# A minibinder at the sheet edge of a bacterial ligase

Target, from UDP-N-acetylmuramoyl-L-alanyl-D-glutamate--2,6-diaminopimelate ligase: MAGQLFTVVVDYAHTEDALVRLLTAAEALKVGRIITVFGCGGDRDRGKRPKMGAAAVRYSDVVILTSDNPRTEDPHAILDQVEGGVIEALQQRPHVQYRKIADRRQAIEEAVREACSTDMVLIAGKGHEDYQIVGTEKLHFDDREVARSAIQRLGIEI

Starting binder, 64 residues: SEEERIEKLKIILGIVQEYLEELKKNGVKAVLFVIDSGKIDSEKPEDFKKDIVDYFEKIIKKNQ

Predicted starting complex, target first:
């Protein structure tokens, strides 16, 4: 109950190495919980998907797996492959809270609503990107806008 | 090196810890900021830090 403030960080980390780097740095801080929102892109290297899931569980207190750019793949198929790594890692860290939420807007909103004093919410994968690629179309989607709106809905000015 | 990248990120993320008491004292309940960790090698750490510090000082004044 120490802190009365939570932090939301939006970052571009979308590879296993980048996510581990970000989470390792965050873990070194004395924050309340690390709440990680992340996903993997479609039509990309599938071998990294379980590794990303395992890394998120290894370094986070709450993991919310969501969509990044599904492109031409079924978004749920991507989530299932990442979830394989999550489930395996949860065997070693069963206290980690985990949710799979395909809708990225909903995932971010739930992460922000979940945050308590001194928690750090890390929204990884898009950074300054302002789109999701679904099929061959770029649809407007900006992590920063969604996070800001979610915070404002809690009655918090930023 | 990888160790240097992690250390830079610790500094950047740790700014919240440095400002924690002042932010709370001024009624700030959340902060939102963006990192481009993909550019961590190409930008000076002080540039990242300056932008975040400027943001925190502005929000503190706004809440005073």
């Amino acid at each position: 109950m120490a802190g009365q403030l939570f932090t939301v960080v939006v970052d571009y980390a979308h590879t296993e190495d980048a996510l581990v780097r970000l989470l390792t740095a965050a873990e070194a801080l004395k924050v309340g919980r690390i709440i990680t929102v992340f996903g993997c892109g479609g039509d990309r290297d599938r071998g990294k998907r379980p590794k990303m899931g395992a890394a998120a569980v290894r370094y986070s207190d709450v993991v919310i797996l969501t969509s990044d750019n599904p492109r031409t793949e079924d978004p749920h198929a991507i989530l299932d492959q990442v979830e394989g790594g999550v489930i395996e890692a949860l065997q070693q860290r069963p206290h980690v809270q985990y949710r799979k939420i395909a809708d990225r807007r909903q995932a971010i909103e739930e992460a922000v609503r979940e945050a308590c004093s001194t928690d750090m919410v890390l929204i990884a994968g898009k950074g300054h990107e302002d789109y999701q690629i679904v099929g061959t179309e770029k649809l407007h989607f900006d992590d920063r806008e969604v996070a800001r709106s979610a915070i404002q809905r809690l009655g918090i000015e930023i | 090196s990888e160790e240097e990248r992690i250390e830079k990120l610790k500094i950047i993320l740790g700014i919240v810890q440095e400002y924690l008491e002042e932010l709370k004292k001024n009624g700030v309940k959340a902060v939102l900021f963006v990192i481009d960790s993909g550019k961590i090698d190409s930008e000076k750490p002080e540039d990242f830090k300056k932008d975040i510090v400027d943001y925190f000082e502005k929000i503190i004044k706004k809440n005073q």

The binder's strand, residues 30 to 35, pairs with the target's strand from Phe6 to Val10. Its first helix lies across target Arg21 to Leu29 and reaches target Leu5. All structures and outcomes here come from computation, not experiment. Each round makes swaps in the best binder so far, called the reference.

## Round 1

Leu9Glu/Ala30Glu/Val34Lys replaces side chains resting on target Arg21, Phe6 and Val10, respectively. Its predicted effect is to reduce binding sharply. No reliable pose emerges, perhaps because three charges now occupy nonpolar packing positions.

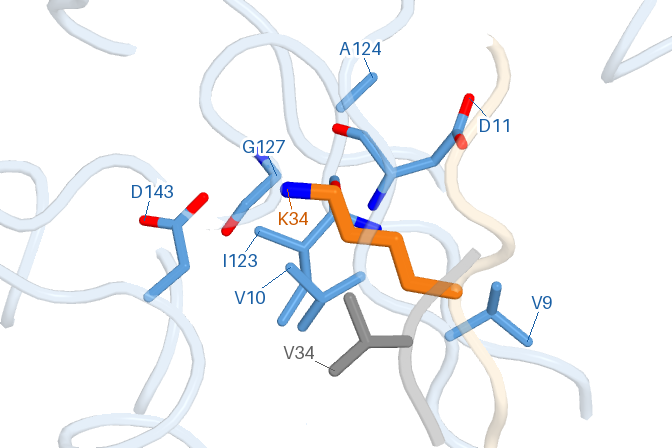
Val34Lys, overlaid on the earlier pose near target Val10, Asp11 and Asp143, with the old side chain gray, the new one orange and the target blue. Each close-up shows one of several predicted models, with close polar atoms joined by dashes; only those that persist from model to model count as bonds in the text.

## Round 2

Glu2Ala/Leu32Val changes the salt-bridge partner of target Arg21 and a leucine touching target Val8, Ala147, Arg148 and Ile158. The variant is a much weaker predicted binder. Val32 keeps only Val8 and Arg148, suggesting it is too short. Binder Glu3 takes over the salt bridge, while binder Arg5 leaves Arg21 for target Asp11.

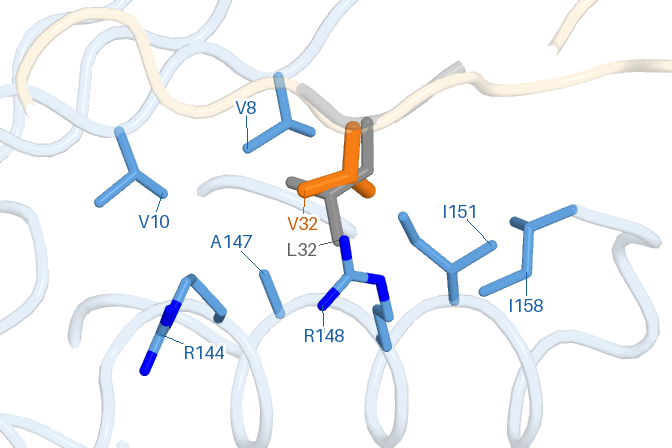
Leu32Val among target Val8, Ala147, Arg148 and Ile158.

## Round 3

Glu2His/Leu13Ile/Leu32Ile/Asp36Gly revisits those positions, along with a leucine on target Val9, Ala25, Ala26 and Leu29 and an aspartate grazing target Asp11. Modelled binding is far looser than the reference's. His2 hydrogen-bonds to target Asp17, Ile13 retains only Leu29 of its old partners, and Ile32 trades Ile158 for target Ile151. Disturbed helix packing may be responsible.

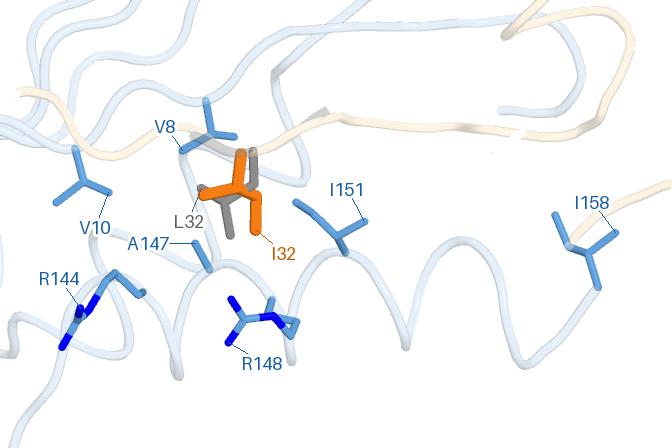
Leu32Ile among target Val8, Arg148, Ile151 and Ile158.

## Round 4

Gln17Ile/Gly38Glu alters a glutamine brushing target Val31 and a loop glycine without lasting contact. The pair improves predicted binding and becomes the reference. Ile17 only skims target Leu29 and Val31, and Glu38 finds no steady partner, so the contacts leave the gain unexplained.

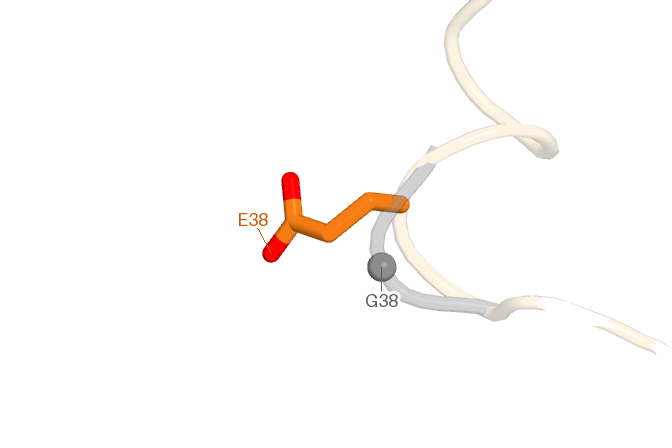
Gly38Glu, with no target residue near enough to draw.

## Round 5

Arg5Lys/Leu13Phe/Val28Ile changes residues against target Arg21, against Val9 and Ala25, and loosely beside Leu5, respectively. This variant is a weaker computed binder. Lys5 and Ile28 behave like their predecessors, while Phe13 adds target Leu22, Leu29 and Met120. More contact need not mean better fit, and the ring may crowd this space.

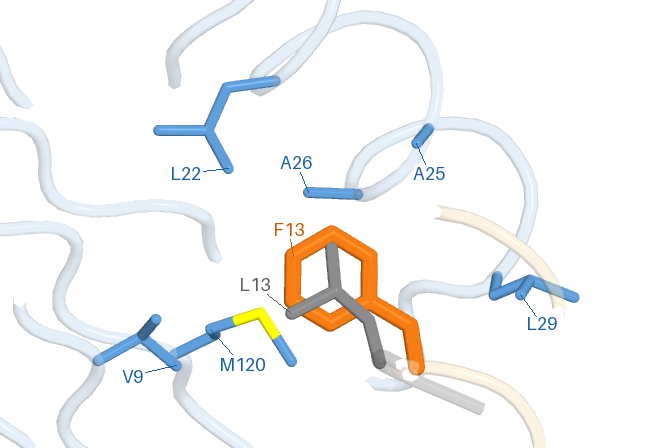
Leu13Phe against target Val9, Leu22, Leu29 and Met120.

## Round 6

Arg5Ser/Ile6Tyr/Leu32Tyr/Phe33Met replaces two helix residues on target Arg21, the leucine on target Val8 and a ring on target Thr7 and Val9. The result is predicted to bind far more loosely. Ser5 loses contact, Tyr6 loses target Thr24, and Met33 keeps only backbone bonds, although Tyr32 adds target Arg144. The scattered packing losses probably add up.

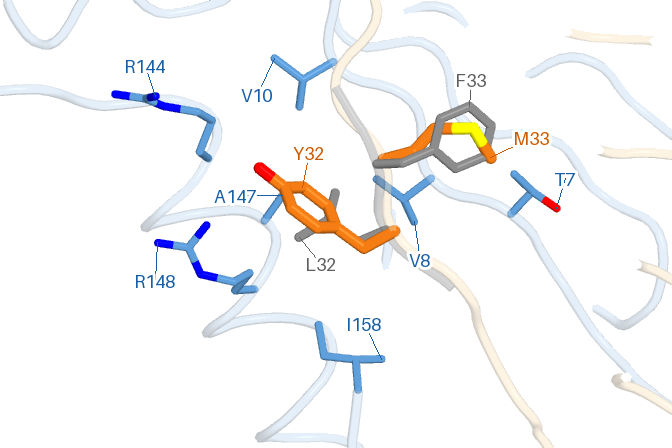
Leu32Tyr/Phe33Met beside target Thr7, Val8, Val10 and Arg144.

## Round 7

Ile6Arg/Lys10Thr/Leu23Trp/Asp36Asn affects two residues covering target Arg21 to Ala28, one on target Leu5 and one lightly touching target Tyr12. Computed binding falls. Trp23 keeps Leu5 and Asn36 packs against Tyr12, but Arg6 touches only Arg21 and Thr10 only Ala25. Thinner coverage of the target helix, with an added positive charge beside Arg21, is a plausible cause.

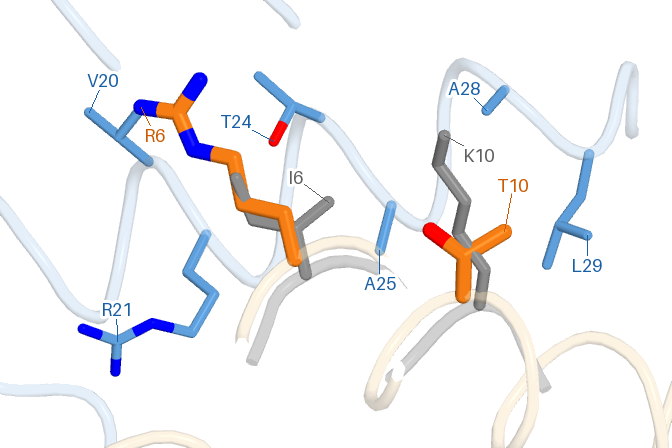
Ile6Arg/Lys10Thr facing target Arg21, Thr24, Ala25 and Ala28.

## Round 8

Ser1Gly/Lys29Arg/Phe33Leu/Ile35Thr changes the free first residue, a lysine on target Ile156 and two strand residues on target Val9. The variant is a stronger predicted binder and is carried forward. Arg29 adds target Met1, while Leu33 keeps the backbone pairing but sheds packing. Thr35 hydrogen-bonds to target Asp11 and the Tyr12 backbone, and binder Glu38 now reaches target His14. A better-seated loop may help, though no swap can be credited alone.

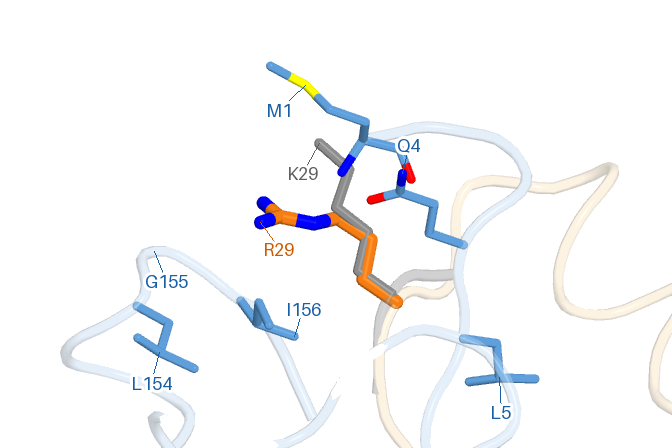
Lys29Arg near target Met1, Gly155 and Ile156.

## Round 9

Val28Ile/Thr35Ile enlarges a residue on target Leu5 and replaces the threonine bonded to target Asp11 and Tyr12. Modelled binding is about as tight as before, and the reference stays. Ile28 keeps Leu5, while Ile35 gives up those hydrogen bonds and packs on Asp11. The bonds therefore seem dispensable, unless other changes compensate.

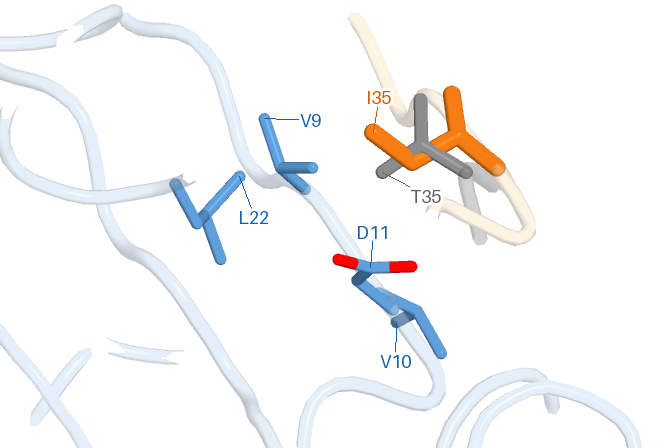
Thr35Ile beside target Val9, Val10 and Asp11.

## Round 10

Ile12Leu/Leu32Ile changes a residue with no steady contact and the leucine on target Val8, Arg148 and Ile158. The swaps do essentially nothing to predicted binding and are not kept. Leu12 stays clear, and Ile32 adds target Ala147 and Ile151. Isoleucine appears acceptable here, suggesting that round 3 suffered from its other swaps.

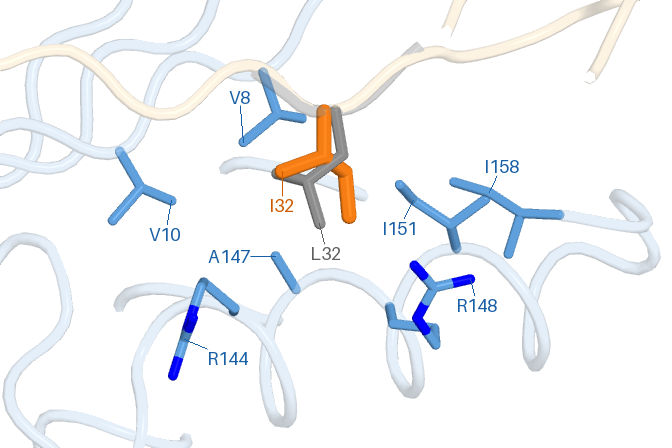
Leu32Ile amid target Val8, Ala147, Ile151 and Ile158.

## Round 11

Lys10Ile/Gly14Phe/Asp36Phe/Ile40Trp replaces a lysine on target Ala25 and Ala28, an aspartate against target Asp11 and Tyr12, and two residues with only glancing contact. This is a much weaker binder in the model. Phe36 touches target Tyr12 and His128 but loses the backbone bond to Asp11, and the other three find no stable partners. Binder Glu2 and Arg5 leave target Arg21, so the added bulk may displace the helix.

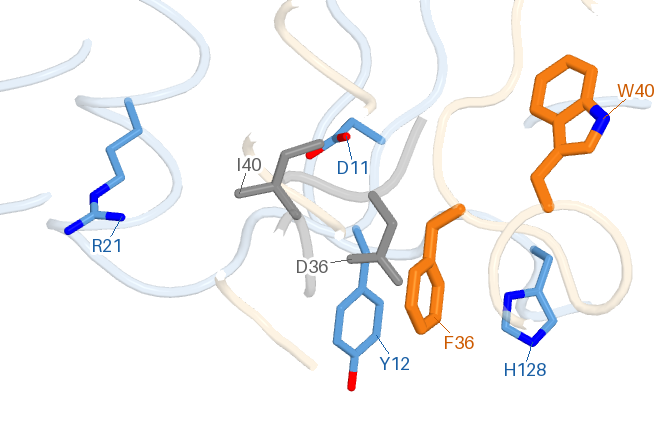
Asp36Phe/Ile40Trp near target Asp11, Tyr12, Arg21 and His128.

## Round 12

Val16Leu/Lys24His/Leu33Tyr changes a valine on target Thr7, a lysine on target Gly3 and Leu5, and a leucine bonded to the target strand. The expected binding is far looser. Leu16 and Tyr33 keep the old contacts, while His24 bonds to Gly3 and exchanges Leu5 for target Gln4. These modest changes do not account for so large a drop.

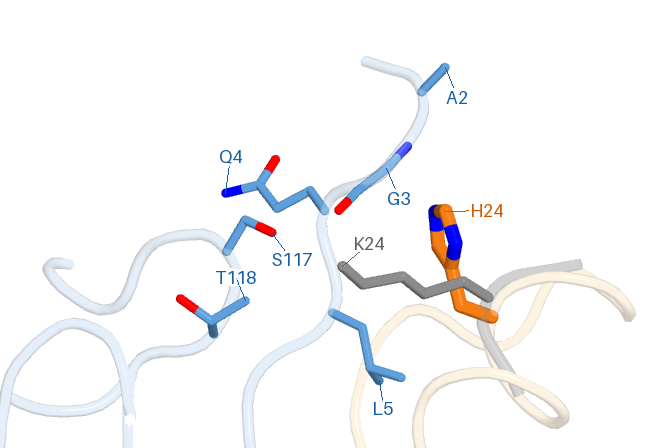
Lys24His beside target Gly3, Gln4 and Leu5.

## Round 13

Lys10Arg/Lys24Arg alters the lysines on target Ala25 and Ala28 and on target Gly3 and Leu5. It greatly reduces computed binding, despite preserving charge. Arg24 keeps its partners, but Arg10 loses Ala28, and binder Ile6 and Leu13 lose target Ala25 and Val9, respectively. The broader arginine tip may seat the helix less well.

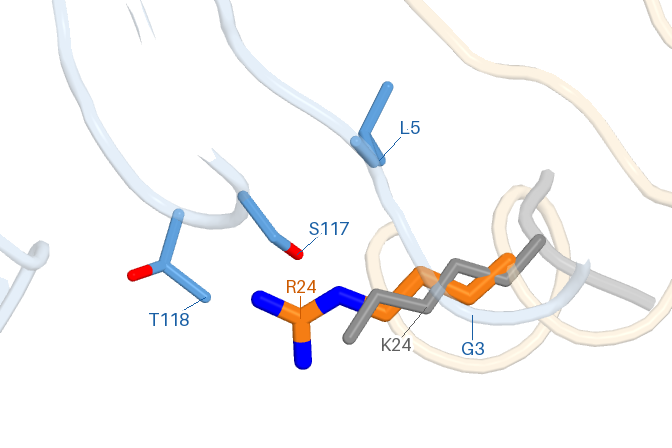
Lys24Arg near target Gly3, Leu5 and Thr118.

## Round 14

Leu20Arg/Lys39Asn/Asp51Glu changes a leucine on target Leu5 and two residues without lasting contact. The variant is predicted to bind more strongly and becomes the reference. Arg20 keeps Leu5 and reaches target Thr118, binder Lys24 bonds to the target Gly3 backbone, and Asn39 brushes target Tyr12. Arginine's long stem may preserve packing while extending reach, though its share of the gain is unknown.

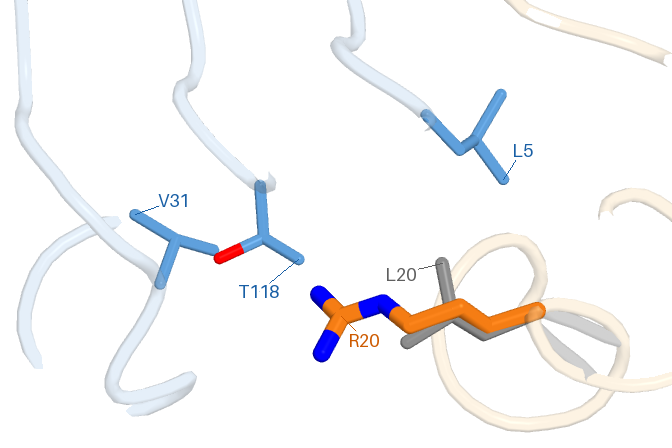
Leu20Arg with target Leu5, Val31 and Thr118.

## Round 15

Leu9Ile/Lys10Arg/Glu38Arg affects residues on target Arg21 and Ala25, plus a glutamate that now hydrogen-bonds to target His14 and Thr15, including their backbone. Modelled binding is far looser. Ile9 moves to target Leu22, Arg10 hardly reaches Ala25, Arg38 loses all steady contact, and binder Glu2 loses its salt bridge. Backbone amides at the start of a helix favor an acidic partner, so the charge reversal is a likely contributor.

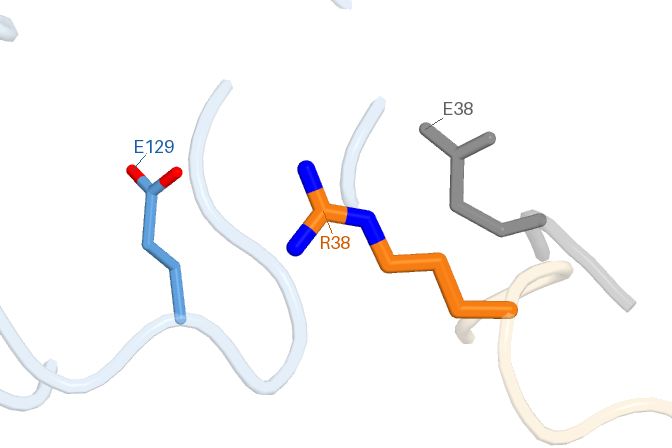
Glu38Arg near target Glu129, with the earlier binder overlaid on the new pose.

## Round 16

Leu33Ile/Val34Gln changes strand residues on target Thr7 and Arg144. Predicted binding drops steeply. Gln34 hydrogen-bonds to Arg144 and touches target His128, but Ile33 loses Thr7 and binder Ile6 loses target Thr24. The new bond apparently cannot offset altered packing along the strand and helix.

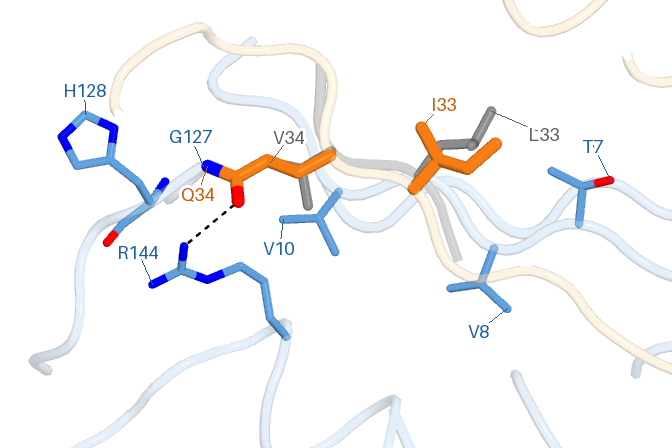
Leu33Ile/Val34Gln beside target Thr7, His128 and Arg144.

## Round 17

Val16Ala/Asn39Ser shortens residues that lightly touch target Thr7 and Met120, and target Tyr12, respectively. The variant is a much weaker predicted binder. Neither new residue makes steady contact, and binder Glu2 and Arg5 again leave target Arg21. Such peripheral residues may help hold the binder's shape.

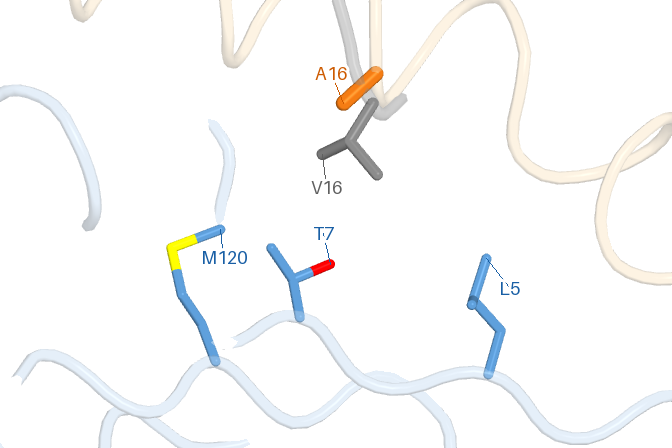
Val16Ala near target Leu5, Thr7 and Met120.

## What the predictions favor

The best design combines the swaps of rounds 4, 8 and 14. It has a confidently modelled interface and far better predicted binding than the start.

Final binder: GEEERIEKLKIILGIVIEYREELKKNGVRAVLLVTDSENIDSEKPEDFKKEIVDYFEKIIKKNQ

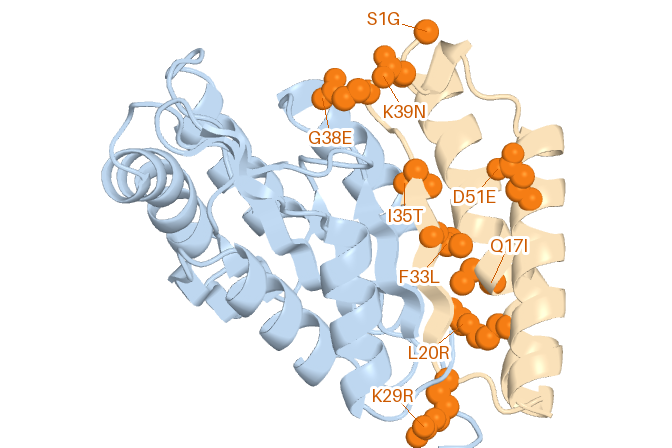
The final complex, with the target pale blue, the binder pale orange and side chains changed from the start as orange spheres.

The predictions favor a binder strand paired with target Phe6, Val8 and Val10 and bearing aliphatic side chains: leucine or isoleucine at 32, leucine at 33 and valine at 34. Position 35 accepts threonine or isoleucine. Beyond it, binder Asp36 and Ser37 hold target Asp11, and an acidic residue at 38 suits target His14 and Thr15.

Against the target helix, the favored binder residues are Glu2 for the Arg21 salt bridge, Ile6, Leu9 and Leu13 for packing, and Lys10 across Ala25 and Ala28. Long basic side chains at binder positions 20, 24 and 29 suit the target's N-terminal segment.

The predictions argue against charges at 30 and 34, added aromatic bulk, and replacing Val16, Lys10 or Lys24, although all these swaps come in combinations. A recurring warning is binder Arg5 moving from target Arg21 to Asp11: the new salt bridge looks attractive, but it appears only in designs predicted to bind much more weakly.